# Nanobody mutations against a Deltaproteobacteria ATPase

The target was an ATPase from a Deltaproteobacteria bacterium.

Target sequence: MRQDRNIKEKGHDPYDEGRKYSEGTYCPDCGAVYQQGRWVWPEKAVKDGEPLFCPACRRIRDDFPAGEVLFTGTYLENHGKEVLNLIQNIIDGAKERTPLKKVIELKQNRGEILVRLTDDHLARQIGDAVYRAYSGDLELKYSDEEKFVRLYWHRDE

Starting nanobody, numbered sequentially along the chain: QVQLVESGGSLVQPGGSLRLSCAASGRGIFNYDMGWFRQAPGKEREFVAAINWFGDKTNYADSAKGRFTLSRDNTKNTVYLQMNSLKPDDTAVYYCAAINGGVYRADAAAVGYWGQGTQVTVSS

Modelled complex:
């Protein structure tokens, strides 16, 4: 029962992105504006639109990621800074392009980096980029619960 | 949900230096770049400087270039504005700002959260 919202968020709503938001609808949390079928960063504040939290800010409020990437391995003990820098650069570029690609959590421990995101494509982009740059083993798993995509990256040495 | 607490505002003489700090806390702070705006009496808030979350991109207003340096410490979620060669025209309330959409959005409309402000006065 208490899990019903999780099930409906992604798998039920691919056609709800076709729901009409009024032109100029704005997110009270981040200021993104719905224009021409997309959430975008406005050049000037929108004063007249309907307030409605954007999908990314809703996920942050609900602590419901769309994607998650876990990086592990002893390689990170010596090269963790380089890997983290690549992850951060990708996140920085994504948030400049679109309001919907946000970070829920970025955590680093010895031999581990965890990134939880509002967007599944950003999670795939991050996992793929680290794999291309630093090799290792990359595995993508879908949950039958259909809440999110999860990527595991591992490299020793 | 984001809270910003500024500190370091003070009275200084022309030519002096001052360092402002802004500590950020709250849910989702990693999604914001950090910056400073200022407001002199009777004037609009104006952009001063911004630094991205990673800390490798900065944007400075022309009035700040060469005199002010922005840095951040992500272990403390704090940004610092080092202000050198201060002039009377720098007198203002300085506001920390959590900025959406990148450091080059040098507009108050891009600000999601403001601090309460800290007074900087440059006077003999």
């Amino acid at each position: 029962m208490r899990q019903d919202r999780n099930i409906k968020e992604k798998g039920h709503d691919p056609y709800d992105e076709g729901r009409k938001y009024s032109e100029g609808t704005y997110c009270p949390d981040c200021g993104a504006v719905y224009q021409q079928g997309r959430w975008v960063w406005p050049e000037k504040a929108v004063k007249d639109g309907e307030p409605l939290f954007c999908p990314a800010c809703r996920r942050i409020r609900d602590d419901f990621p769309a994607g998650e990437v876990l990086f592990t391995g002893t390689y990170l003990e010596n090269h963790g800074k380089e890997v983290l820098n690549l992850i951060q650069n990708i996140i920085d570029g994504a948030k400049e392009r679109t309001p919907l690609k946000k970070v829920i959590e970025l955590k680093q421990n010895r031999g581990e980096i965890l990134v939880r995101l509002t967007d599944d494509h950003l999670a795939r982009q991050i996992g793929d980029a680290v794999y291309r740059a630093y090799s290792g083993d990359l595995e993508l798993k879908y949950s039958d619960e259909e809440k999110f995509v999860r990527l595991y990256w591992h490299r020793d040495e | 949900q984001v809270q910003l607490v500024e500190s370091g505002g003070s009275l200084v003489q022309p030519g002096g230096s001052l360092r402002l700090s802004c500590a950020a806390s709250g849910r989702g702070i990693f999604n914001y770049d950090m910056g400073w705006f200022r407001q002199a009496p009777g004037k609009e808030r104006e952009f001063v400087a911004a630094i991205n979350w990673f800390g490798d991109k900065t944007n400075y207003a022309d009035s700040a270039k060469g005199r002010f340096t922005l840095s951040r410490d992500n272990t403390k979620n704090t940004v610092y504005l080092q202000m050198n060669s201060l002039k009377p025209d720098d007198t203002a309330v300085y506001y920390c700002a959590a900025i959406n959409g990148g450091v080059y959005r040098a507009d108050a409309a891009a600000v999601g959260y403001w601090g309460q402000g800290t007074q900087v006065t440059v006077s003999s």

All structures and changes in binding were predicted computationally, and none was confirmed by measurement.

## N100→R

Predicted binding after N100→R in CDR3 was worse than that of the reference, initially the starting nanobody. N100 had hydrogen-bonded to the backbone of target C30 and packed against C30 and W41. The mutant had no reliable pose, but arginine may have been too long for a site that suited a short amide.

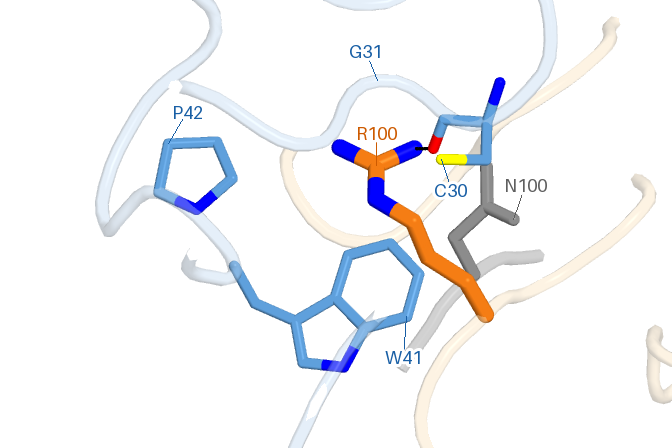
N100→R beside target C30, G31, W41 and P42, with the old side chain gray, the new one orange and target residues blue. Only one of the repeated predictions is pictured each time, with dashes for its possible hydrogen bonds; the description keeps to bonds found in a majority of the models.

## F54→S

Were the starting nanobody to take on F54→S in CDR2, the predicted result would be a large loss of binding. F54 had rested against target N85 and Q88, and the mutant could not be placed with confidence. In this background, the ring may have supplied support that a small serine could not.

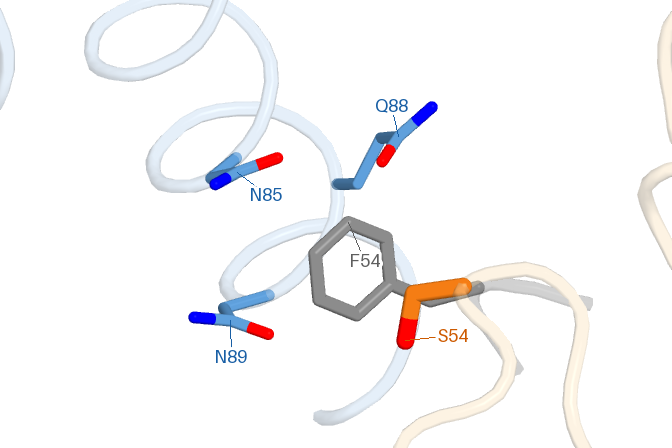
F54→S, overlaid on the reference pose, with target N85, Q88 and N89.

## V103→N

Against the target, the CDR3 mutant V103→N performed worse than the reference in the predictions. The binder's V103 had made no steady target contact and the mutant's pose was uncertain, so the contacts did not explain the loss.

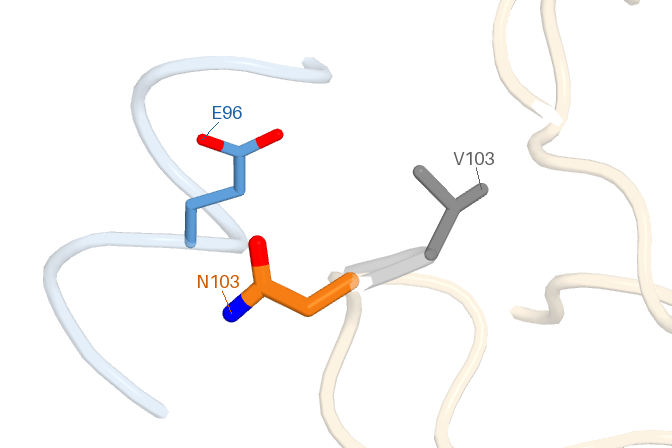
Binder V103→N with target E96.

## D33→Y

One would expect the CDR1 mutant D33→Y to bind about as tightly as the reference. D33 had formed a salt bridge with target K95 while sitting near the like-charged D92, whereas tyrosine only grazed E96. Binder F54 gained packing on target I91, but the W53 contact with target Q88, the K57 bridge to target D92 and the R105 packing on target W41 disappeared. Relief of repulsion and the new packing may have offset these losses. The mutation was not kept.

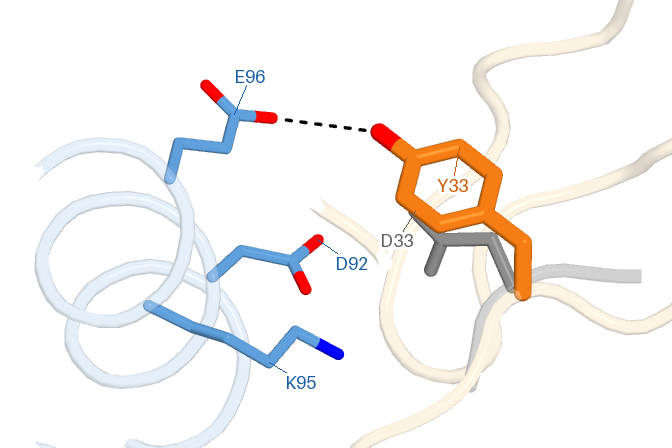
D33→Y with target D92, K95 and E96.

## N52→F

Modelled binding after N52→F in CDR2 fell below that of the reference. N52 had packed against target D92 and hydrogen-bonded to it. No dependable pose emerged for the mutant, but a bulky ring unable to donate that bond was probably a poor neighbour for a carboxylate.

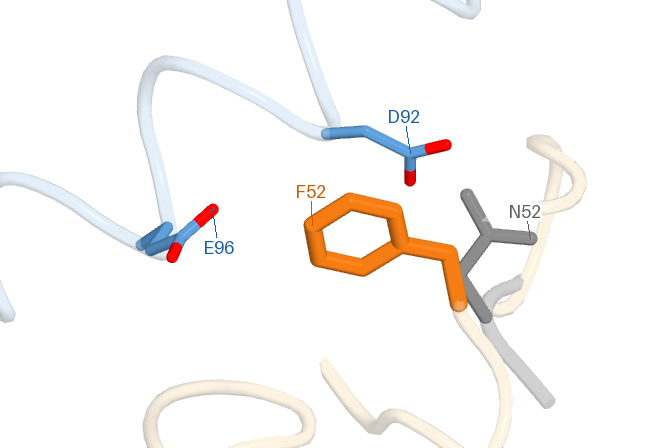
N52→F with target D92 and E96.

## R27→Y

Introducing R27→Y in CDR1 led to a predicted loss of binding. R27 had lain against target I60 and formed a salt bridge with D63. The mutant's placement was unresolved. Tyrosine could offer packing surface but no positive charge, which suggested that the charge pair mattered.

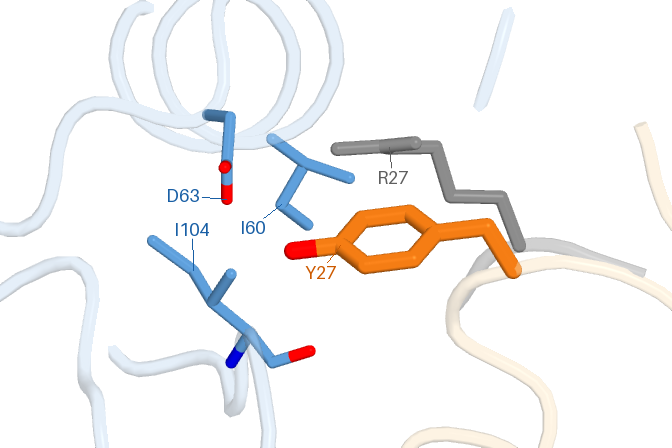
R27→Y, overlaid on the reference pose, with target I60, D63 and I104.

## N31→T

The CDR1 mutant N31→T was predicted to perform far worse than the reference. N31 had packed against target K102 and V103 and hydrogen-bonded to the backbone of the latter. Threonine is also polar, but shorter and branched near the backbone, so it may have fitted this loop less well. There was no trustworthy pose to check this against.

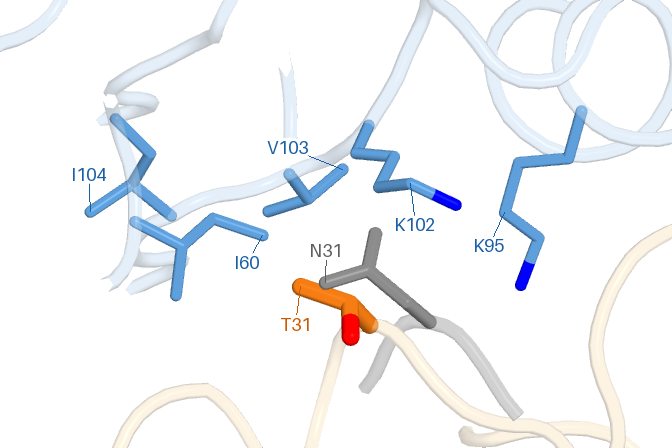
N31→T with target I60, K95, K102, V103 and I104.

## D33→N

The D33→N mutant would be expected to bind more weakly than the reference, and its pose was uncertain. The neutral amide removed both the attraction to target K95 and the repulsion from D92. Losing the salt bridge may have been the larger effect, although the tyrosine mutant had shown that other changes could apparently make up for it.

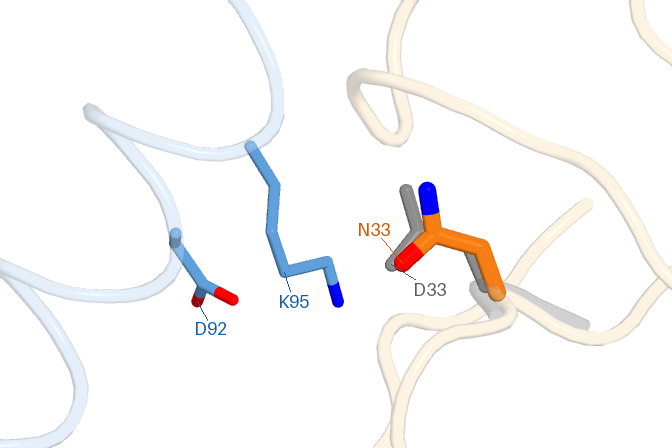
D33→N with target D92 and K95.

## N31→R

Computed binding after N31→R was far worse than that of the reference, with no settled pose. Asparagine had fitted against target K102 and V103 and reached the backbone there. A long, positive arginine probably matched that spacing poorly and may also have been repelled by K102.

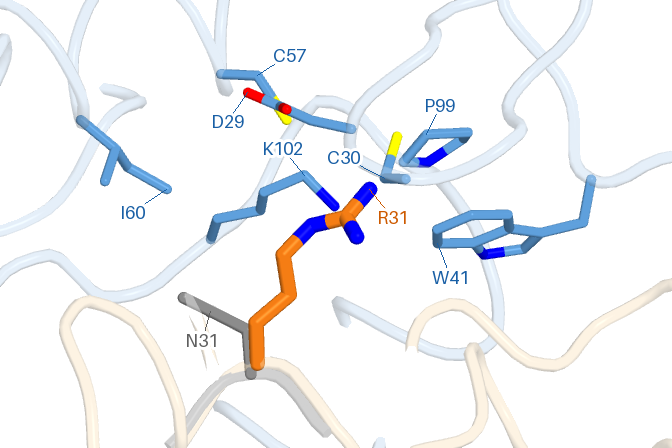
N31→R, overlaid on the reference pose, with target residues including D29, W41, I60 and K102.

## F54→T

Were the binder to take on F54→T, a large loss of binding would be predicted. Like serine, threonine removed the ring that had packed on target N85 and Q88 and left the pose in doubt. Its extra methyl group apparently could not replace that surface in the starting background.

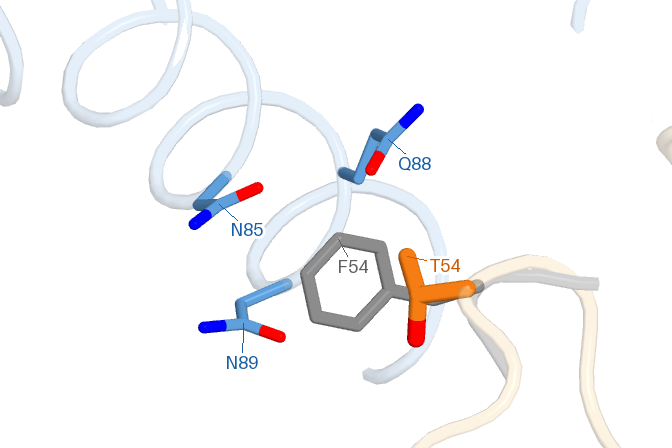
F54→T, overlaid on the reference pose, with target N85, Q88 and N89.

## G101→K

In the modelling, the CDR3 mutant G101→K fared worse than the reference. G101 had only brushed target W41, K95 and E96, and the mutant could not be positioned reliably. Lysine may have crowded this gap, or the loop may have needed the backbone freedom of glycine.

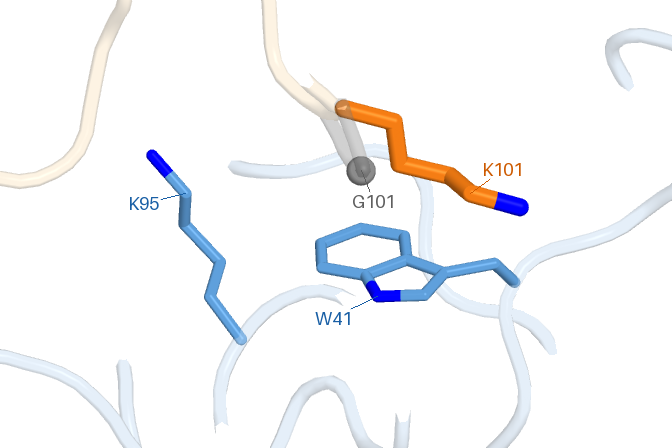
G101→K with target W41 and K95.

## G102→S

One would expect G102→S, also in CDR3, to bind far more weakly than the reference. G102 had made only marginal contact with target E96 and the mutant lacked a credible pose, so the contacts did not account for so large a loss. The loop may have required a backbone conformation that favors glycine.

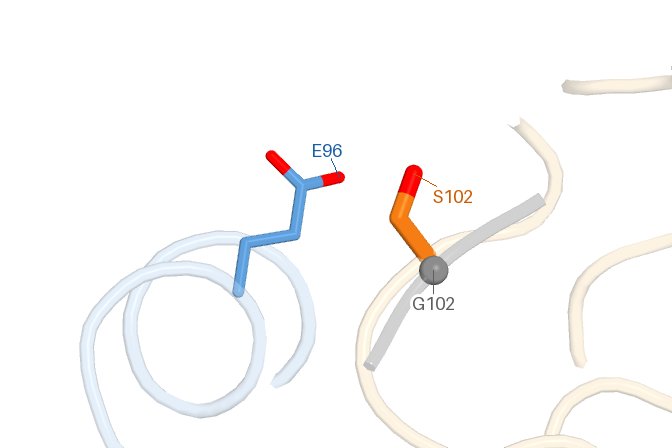
G102→S with target E96.

## A110→F

Predicted binding after A110→F in CDR3 was far better than that of the reference. Alanine had made no steady contact, whereas phenylalanine packed against target G31, P42, K44 and A45. The ring probably covered loop surface that a methyl group could not reach.

Elsewhere, the backbone of binder Y32 gained a hydrogen bond to target K95, and binder R105 gained one to the backbone of target W41. The gain came despite losing the K57 bridge to target D92, the N100 bond to target C30 and the A109 packing on target A45. This mutant became the reference, and A110→F was carried forward.

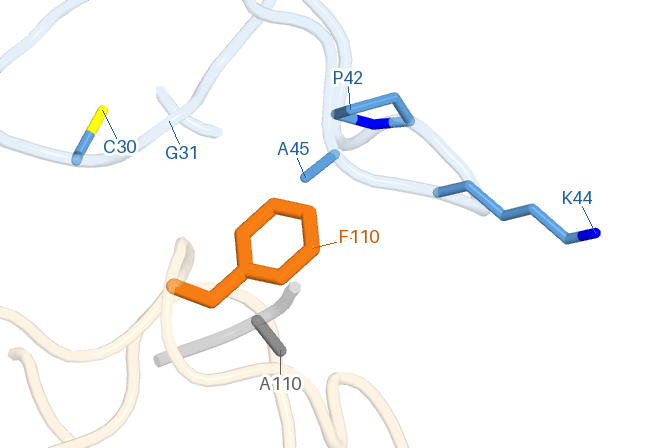
A110→F with target C30, G31, P42, K44 and A45.

## Y32→P

Adding Y32→P in CDR1 produced a predicted loss of binding against the new reference. The Y32 backbone had hydrogen-bonded to target K95, while proline made no steady contact. Its neighbours suffered too: F30 lost its backbone bond to K95, and N31 lost its packing on target K102 and its bond to target V103. Proline restricts the backbone and lacks an amide hydrogen, so it probably distorted this stretch. A restored K57 bridge to target D92 and new F110 packing on target W41 did not compensate.

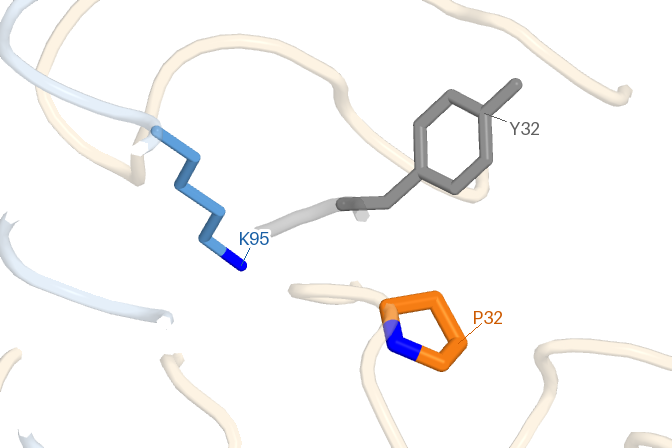
Y32→P with target K95.

## R105→N

The CDR3 mutant R105→N was computed to perform worse than the reference. R105 had packed on target W41 and hydrogen-bonded to the backbone of W41 and P42. Asparagine held no steady contact, probably because it was too short to reach this loop.

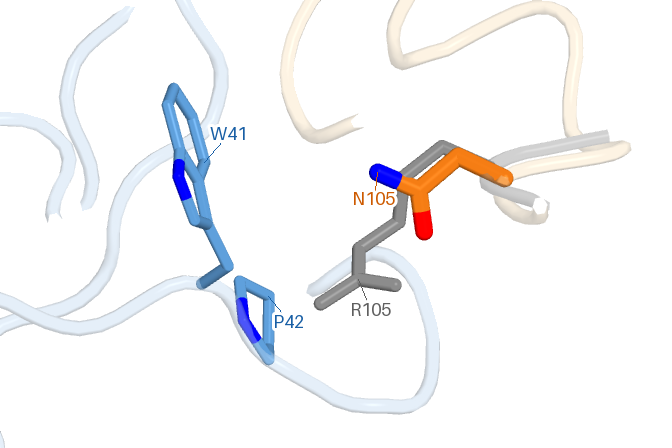
R105→N with target W41 and P42.

## N31→T with F110 present

On the F110 background, N31→T would be expected to bind more weakly than the reference. Threonine kept the packing on target K102 and the bond to the target V103 backbone, but lost the packing on V103. Binder G28 gained a backbone-to-backbone bond with target I104, while the W53 and F54 packing on target Q88 and N89, respectively, and the R105 bond to target W41 were lost. Keeping the local hydrogen bond was apparently not enough, which pointed to the shape of asparagine as important.

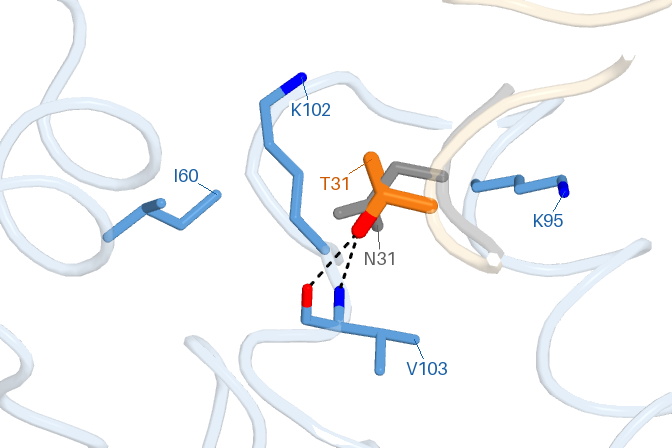
N31→T with target I60, K95, K102 and V103.

## G101→W

Modelled binding after G101→W was far worse than that of the reference, and no convincing pose was found. Glycine had lightly touched target W41 and E96. Together with the lysine result, this suggested little room for a large side chain, or a loop shape that depended on glycine.

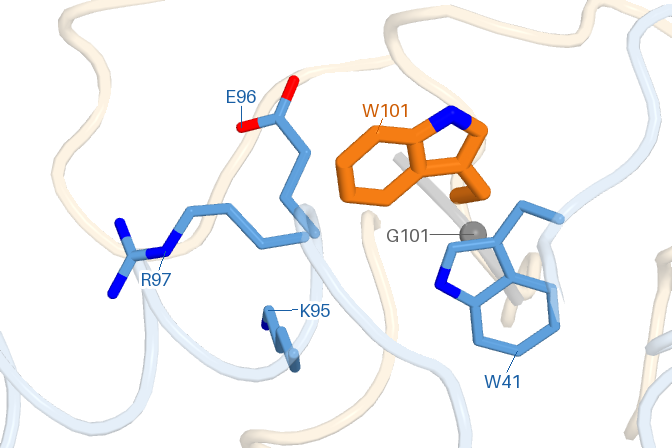
G101→W, overlaid on the reference pose, with target W41, K95, E96 and R97.

## F54→S with F110 present

Were the F110 reference to take on F54→S, the predicted result would be an improvement in binding. F54 had packed on target Q88 and N89, whereas serine hydrogen-bonded to D92 through both its side chain and its backbone. Binder W53 lost its packing on target Q88, and binder R105 its packing on target W41.

The same mutation had caused a large predicted loss in the starting nanobody, and the backgrounds differed only at position 110. F110 may have anchored the binder well enough for CDR2 to exchange ring packing for polar bonds. The mutation was kept.

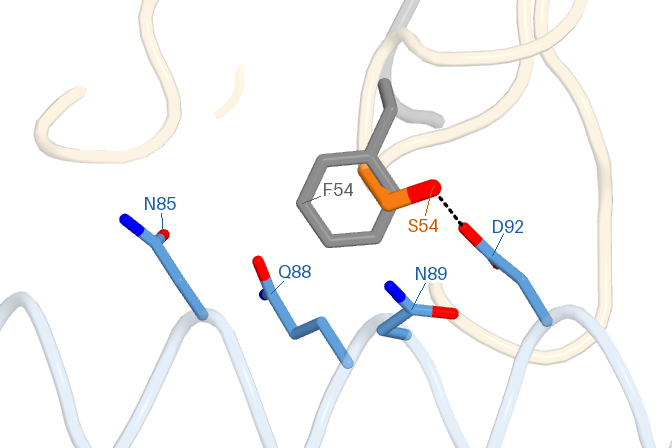
F54→S with target N85, Q88, N89 and D92.

## The resulting design

The best design overall carried A110→F and F54→S. It had a confidently modelled interface and was predicted to bind far better than the starting nanobody.

Final sequence: QVQLVESGGSLVQPGGSLRLSCAASGRGIFNYDMGWFRQAPGKEREFVAAINWSGDKTNYADSAKGRFTLSRDNTKNTVYLQMNSLKPDDTAVYYCAAINGGVYRADAAFVGYWGQGTQVTVSS

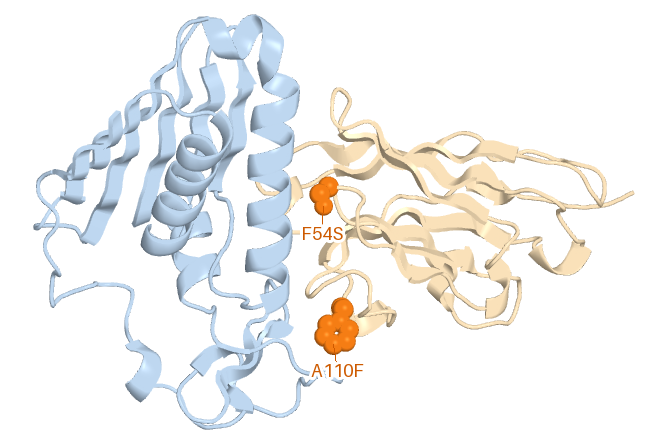
The final complex, with the target pale blue, the binder pale orange and the side chains that differ from the start as orange spheres.

## What this target wants from a binder

The predictions favored an aromatic ring at binder position 110, covering target P42, K44 and A45. Nearby, they favored the long reach of R105 to the backbone of target W41 and P42, and the compact amide of N100 against target C30 and W41.

At target D92, they favored small polar partners: N52 and, with F110 in place, S54, joined by the W53 backbone. Without F110, phenylalanine was preferred to serine or threonine at 54. Binder K57 paired with target E96 and framework N74 bonded to target Q88, though neither was tested by mutation.

In CDR1, the predictions favored a positive R27 opposite target D63, asparagine at 31 against target K102 and V103, and a backbone at F30 and Y32 free to bond with target K95. Binder D33 also paired with K95, with tyrosine a roughly equal alternative and asparagine a poorer one.

They argued against proline at binder position 32, a bulky ring at 52, arginine at 100, and replacing G101, G102 or V103, despite the scant target contact of those residues. They also favored retesting a rejected mutation once another part of the interface had changed.